# Design review: a minibinder against a bacterial lysozyme inhibitor

The target is a bacterial lysozyme inhibitor.

Target sequence: MKKTFALAAMMAAIAPNLASAADEMIQTKYACEGGKTLDVVYVGDYAVMLQMDELVPLKRAKSASGVRYISASKNYTYELWGKGNDMNLSTHDGGKEQTVLSSCKP

Starting binder sequence: MSREAEERLLRIVRRGPLSRDEQRIAEAHVALIVNDPGKALRFIRQLRRAFREKGAPGPLAEELRRFLEEYREEVRRARS

Modelled complex:
Amino acid sequence: MKKTFALAAMMAAIAPNLASAADEMIQTKYACEGGKTLDVVYVGDYAVMLQMDELVPLKRAKSASGVRYISASKNYTYELWGKGNDMNLSTHDGGKEQTVLSSCKP
Amino acid sequence: MSREAEERLLRIVRRGPLSRDEQRIAEAHVALIVNDPGKALRFIRQLRRAFREKGAPGPLAEELRRFLEEYREEVRRARS
């Protein structure tokens, strides 16, 4: 099914809460458990990942420790989270957390 | 996508009617799709829609339309 919501809705839904930090884009291609990979571009408080052949925008969220990025679009329930260079990808479909990718390292 | 085409697309994005955050997200998309013609074409069409909805100036909208047509032809030639 074509996702008509992705870029246009992301652009329309981006909150005006602008980060004041310098914004270097950092592209990281992770190697995850099971021979899987994840390609992510980080920029300011945002990220975009390529997951299941879809471009998924993410926004940084509060985290007690490490980093946490959650889907910026209501069409997705992804959460990308971890510490340092050890990241995991989960979904929260129906309120139930499911691990999608684990032990993702650059 | 050639480096020259990528830079041209980024210049269009930066000159467009997008907010600062929207520009950052669009630039991140460009970085992820440069070597995937199908996704690049899909992204550029989505970008044209966003430009139209936000009232991009006519010359800039035409520049993006022309970019899309040129890139489509480049992709077609590479596949034939």

Every structure and binding outcome described here is a computational prediction, not a measurement.

## 1. L to Y at position 32

In the starting binder, the first parent, L32 on helix 2 rests against target D39, V41, V48, M49 and L55. The mutation to Y is flagged as a predicted affinity loss, so L32 stays. The mutant cannot be placed on the target with confidence, which suggests that the bulky phenol ring does not fit where leucine does.

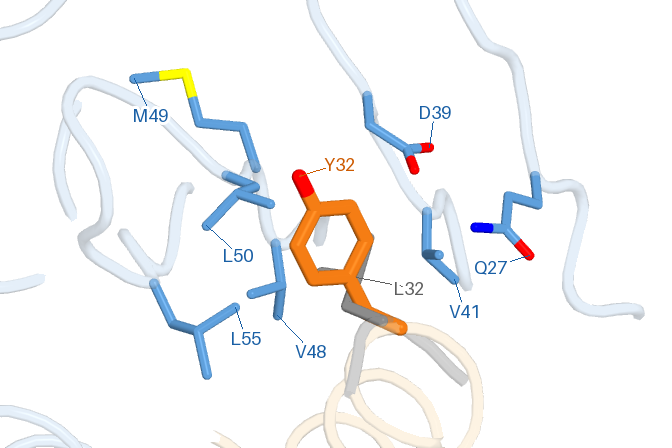
L to Y at position 32, laid onto the parent's pose, with the old side chain in gray, the new one in orange and target residues including V41, V48 and L55 in blue. Each close-up shows one of several predicted models, with close polar atoms joined by dashes; the text follows the consensus of the predictions, so the two can differ.

## 2. R to Q at position 24

Binder R24, on helix 2, touches target V43 and forms a salt bridge with target D23. Relative to the parent, the mutation to Q gives a roughly equivalent binder in the prediction, and it is not adopted here. Q24 keeps V43 but loses D23, so the salt bridge appears to contribute little.

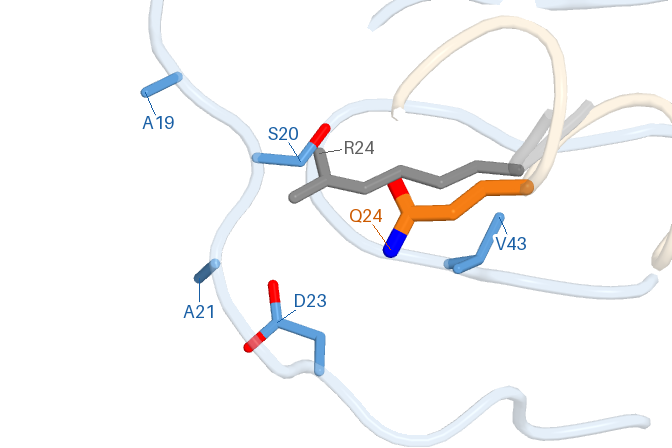
R to Q at position 24, with target A19, S20, A21, D23 and V43.

## 3. D to H at position 36

Binder D36 lies in the loop between helices 2 and 3, close to the like charge of target D53. With H in its place, the binder is predicted to hold the target more firmly, and this mutant becomes the parent. H36 settles against target L50. The gain probably comes from relieving the repulsion between carboxylates while adding a compact ring that can pack.

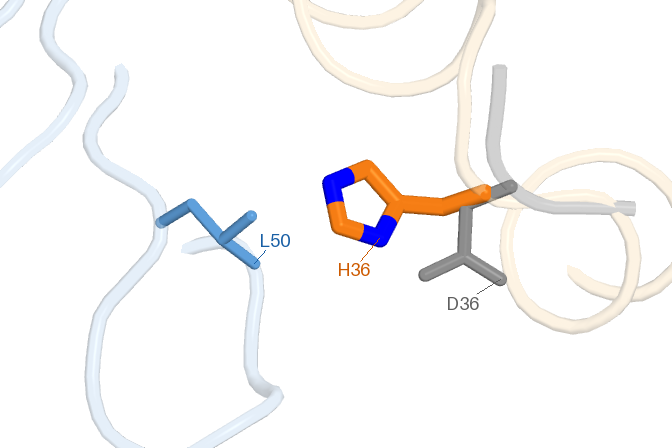
D to H at position 36, with target L50.

## 4. R to Q at position 24, alongside H36

In the parent that now has H36, binder R24 touches only target V43. Carrying Q here, the binder forms a modelled interaction stronger than the parent's, and the mutation is carried forward. Q24 keeps V43 and hydrogen bonds to target D23. Unlike in mutant 2, there is no salt bridge to give up and a polar contact is gained, which may be why the same mutation fares differently.

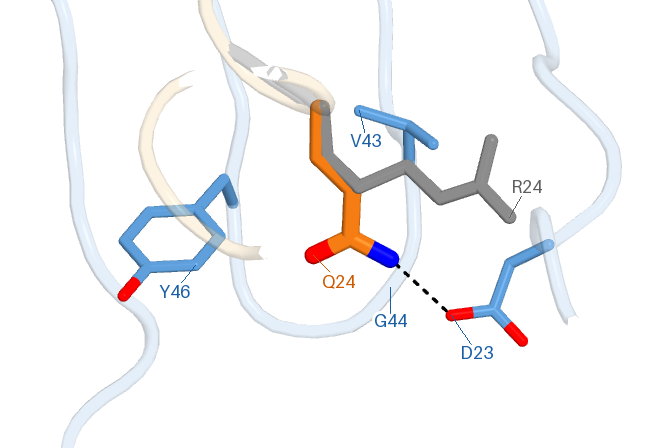
R to Q at position 24, with the parent laid onto the mutant's pose beside target D23, V43, G44 and Y46.

## 5. H to L at position 29

Binder H29, on helix 2, lies against target V48 and L55. In predicted binding, the L mutant versus the parent gives a large advantage to the parent, which keeps H29. L29 touches the same residues, so the contacts do not explain the loss. The flat shape or polarity of the imidazole may matter.

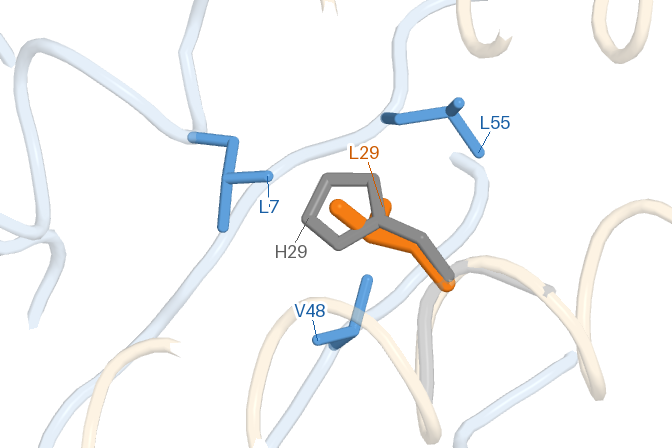
H to L at position 29, with the parent laid onto the mutant's pose beside target L7, V48 and L55.

## 6. I to G at position 33

Binder I33, on helix 2, leans on target L55. The mutation to G is flagged as a large predicted affinity loss and is dropped. G33 makes no lasting target contact and the binder shifts, with its K39 leaving target L50 for L55 and a hydrogen bond to the backbone of target D53. Glycine removes a hydrophobic support and may also loosen the helix.

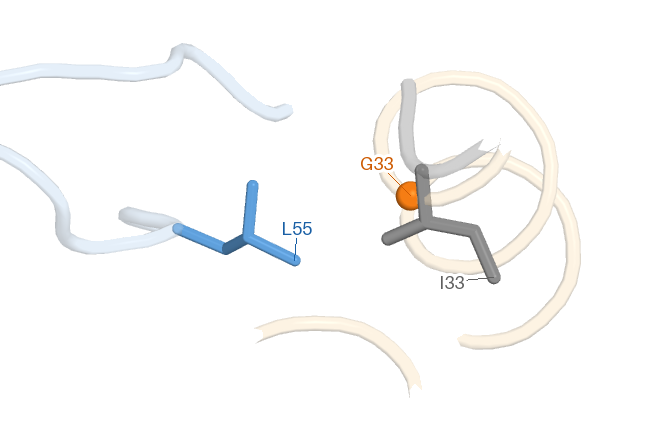
I to G at position 33, with target L55.

## 7. K to A at position 39

Binder K39, on helix 3, touches target L50 and D53 and forms a salt bridge with the latter. Relative to the parent, the mutation to A is predicted to make a far better binder, and this mutant becomes the parent.

A39 sits against target D53 and L55. Binder R42 now forms a salt bridge with D53 and a hydrogen bond to its backbone, while binder A31 loses touch with target V41. The small side chain plausibly lets helix 3 settle where R42 can take over the charge pairing.

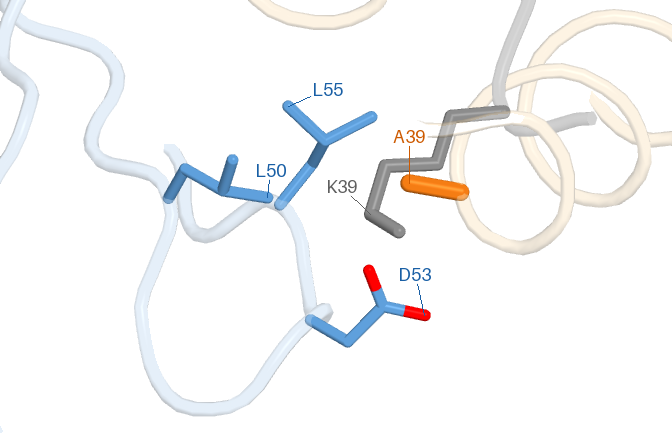
K to A at position 39, with target L50, D53 and L55.

## 8. I to V at position 33

Binder I33 still contacts target L55 in this parent. With V there, the binder is expected to hold the target less firmly, so I33 stays. V33 reaches L55, but the binder moves and its A39 loses that residue. Together with mutant 6, this suggests that the full length of isoleucine helps set the docking geometry.

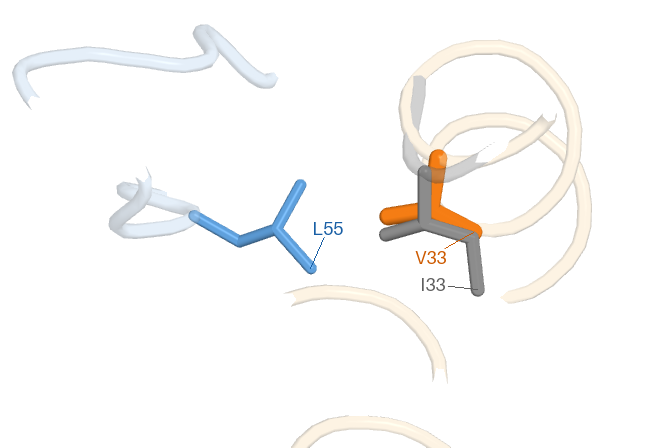
I to V at position 33, with target L55.

## 9. E to R at position 27

Binder E27, on helix 2, only grazes target M25. Carrying R instead, the binder forms a predicted interaction that about matches the parent's, and the parent is unchanged. R27 lies against M25 and hydrogen bonds to the backbone of target D23, while binder L32 loses a contact with target V40. These changes may offset each other, or this peripheral position may simply count for little.

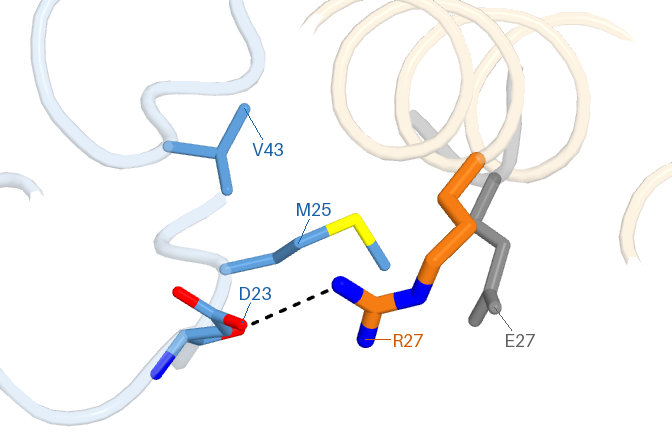
E to R at position 27, with target D23, M25 and V43.

## 10. L to R at position 32

Binder L32 nestles among target D39, V40, V41, V48, M49 and L55. Setting the R mutant against the parent, computed binding strongly favors the parent, and the mutation is dropped. No reliable bound arrangement emerges. Although target D39 is nearby, the site is mostly nonpolar, and burying a long, charged side chain there is probably costly.

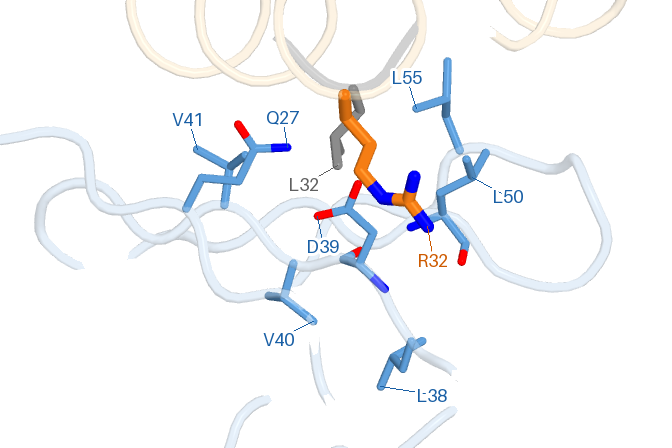
L to R at position 32, laid onto the parent's pose among target residues including D39, V40, V41 and L55.

## 11. L to E at position 32

The same binder leucine, seated on the target strands around V41, V48 and L55, now becomes E. This is flagged as a large predicted affinity loss, and L32 remains. Again the complex cannot be modelled with confidence. A carboxylate would have to shed water and sit near target D39, but since both charges fare badly, lost hydrophobic packing is the likelier common cause.

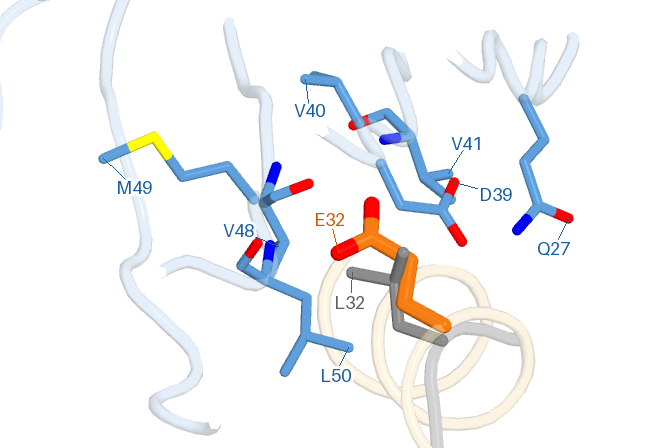
L to E at position 32, laid onto the parent's pose among target residues including D39, V41, V48 and M49.

## 12. D to T at position 21

Binder D21, early in helix 2, touches target Y46 and hydrogen bonds to it. Relative to the parent, the T mutant is modelled as a roughly equivalent binder and is not kept. T21 stays against Y46 without the hydrogen bond, which therefore seems dispensable.

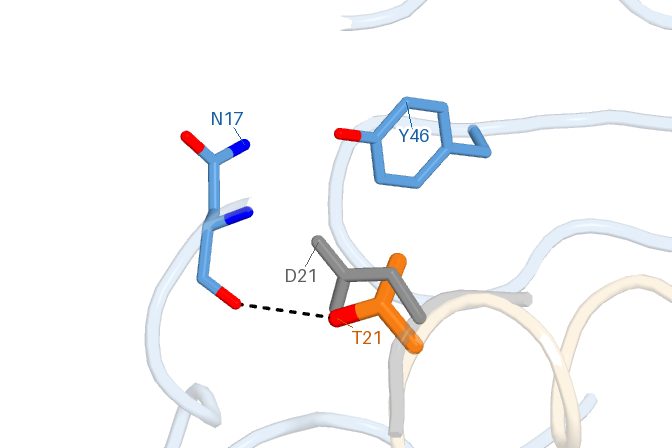
D to T at position 21, with the parent laid onto the mutant's pose beside target N17 and Y46.

## 13. E to A at position 27

The parent's E27 makes only glancing contact with target M25. With A there, the binder is predicted to hold the target about as firmly, and E27 stays. A27 rests against M25. Acidic, basic and small side chains all perform alike here, so the position probably contributes little.

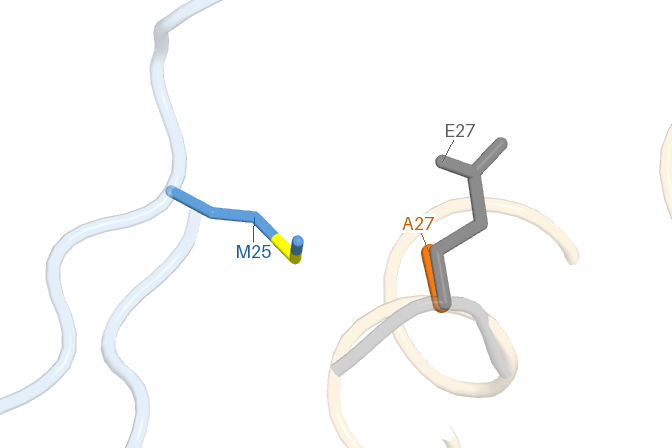
E to A at position 27, with target M25.

## 14. H to W at position 29

Binder H29 sits over target V48 and L55. Carrying W instead, the binder forms a computed interaction far weaker than the parent's, and the mutation is discarded. W29 keeps those contacts and extends to target P57, but binder A39 comes away from target L55. The larger ring may crowd the neighboring packing. As with leucine, a more hydrophobic side chain does not stand in for histidine.

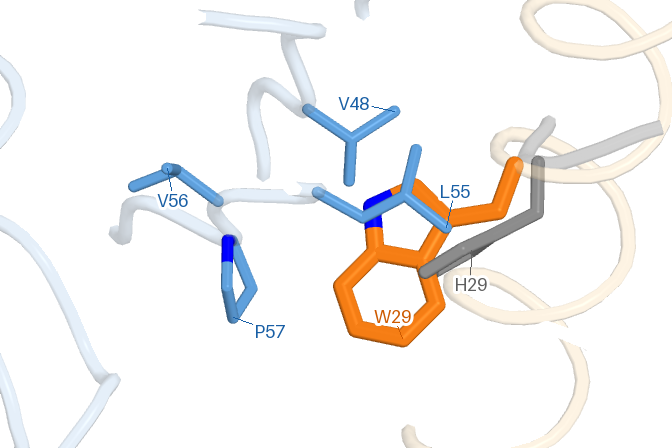
H to W at position 29, with target V48, L55, V56 and P57.

## 15. R to H at position 42

Binder R42, on helix 3, holds target D53 through a salt bridge and a hydrogen bond to its backbone. Between the H mutant and the parent, predicted binding favors the parent by a wide margin, so R42 is retained. H42 has no stable contact with the target, and the binder changes position. Histidine is shorter and mostly uncharged, so it likely lacks both the reach and the charge to engage D53.

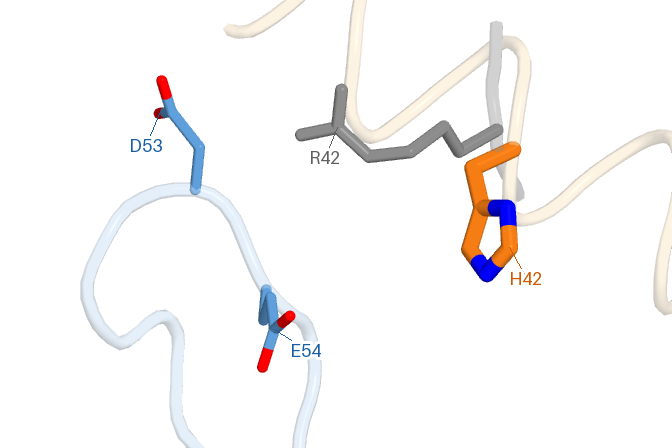
R to H at position 42, with target D53 and E54.

## 16. H to R at position 36

H36, in the binder's loop, rests on target L50. The mutation to R is flagged as a large loss in expected affinity and is not carried forward. R36 still touches L50, but the binder shifts, separating its L32 from target V40 and its A39 from target L55. The benefit of histidine thus seems to lie in a compact fit without repulsion, which a long cation near target D53 does not reproduce.

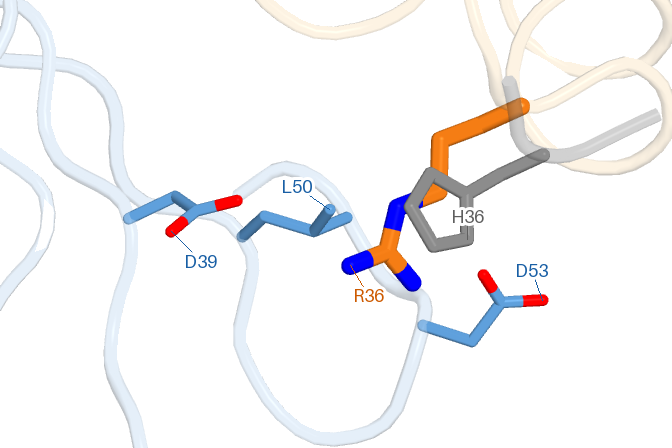
H to R at position 36, with target D39, L50 and D53.

## 17. F to I at position 43

Binder F43, on helix 3, just brushes target L55. Relative to the parent, the mutation to I is predicted to make a far poorer binder, so F43 stays. I43 itself meets L55, but the pose changes: binder I33 and A39 lose L55, and binder R42 loses its salt bridge to target D53. The phenyl ring may act mainly as a brace that positions helices 2 and 3.

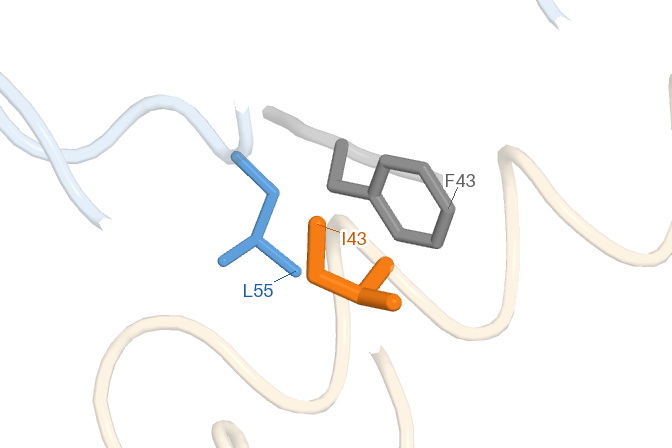
F to I at position 43, with target L55.

## 18. G to A at position 38

Binder G38, near the start of helix 3, is in marginal contact with target D53. With A there, the modelled binder holds the target about as firmly, and the parent is unchanged. A38 has no persistent target contact, so its methyl group probably lies outside the interface. Binder A39 loses target L55, suggesting that this loss alone does not account for the poorer mutants that share it.

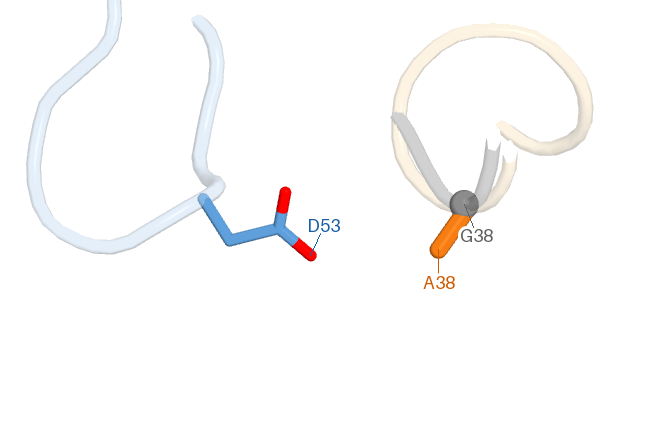
G to A at position 38, with the parent laid onto the mutant's pose beside target D53.

## 19. A to Y at position 28

Binder A28, on helix 2, fits against target V41 and V48. Carrying Y here, the binder forms a predicted interaction far weaker than the parent's, and A28 is kept. No trustworthy pose is found for the mutant. The helix probably lies too close to the target strands at this point to admit an aromatic ring.

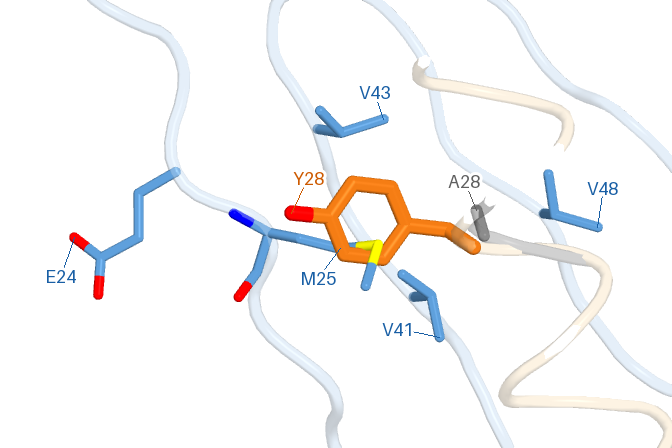
A to Y at position 28, laid onto the parent's pose beside target E24, M25, V41, V43 and V48.

## The resulting design

The best design overall is mutant 7, which combines D to H at position 36, R to Q at position 24 and K to A at position 39. It is predicted to bind far better than the starting binder, with a confidently modelled interface. In this complex, binder Q24 touches target V43 without its earlier hydrogen bond, and binder R20 forms a salt bridge with target D23.

Final binder sequence: MSREAEERLLRIVRRGPLSRDEQQIAEAHVALIVNHPGAALRFIRQLRRAFREKGAPGPLAEELRRFLEEYREEVRRARS

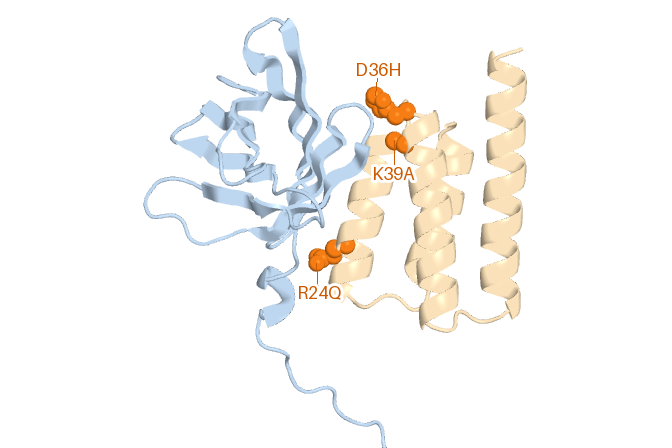
The whole final complex, with the target in pale blue, the binder in pale orange and the mutated side chains Q24, H36 and A39 as orange spheres.

## What this target wants from a binder

The predictions favor a helix fitted closely to the nonpolar strand surface around target V41, V48 and L55. Binder L32 is the central hydrophobic anchor, flanked by a small A28, a histidine at 29 and the full reach of I33. They argue against charge or an aromatic ring at 32, bulk at 28, shorter side chains at 33, and leucine or tryptophan at 29.

Around target L50 and D53, the predictions favor histidine at binder position 36 over aspartate or arginine, alanine at 39 over lysine, and a long, positive R42 to pair with D53. Binder F43 is best preserved despite its slight direct contact, probably because it supports this arrangement.

At the edges, glutamine is favored at binder position 24 once H36 is present. Binder positions 21, 27 and 38 accept the substitutions tried with little predicted change, making them the likeliest places to vary the sequence while the central packing and the R42 salt bridge are left intact.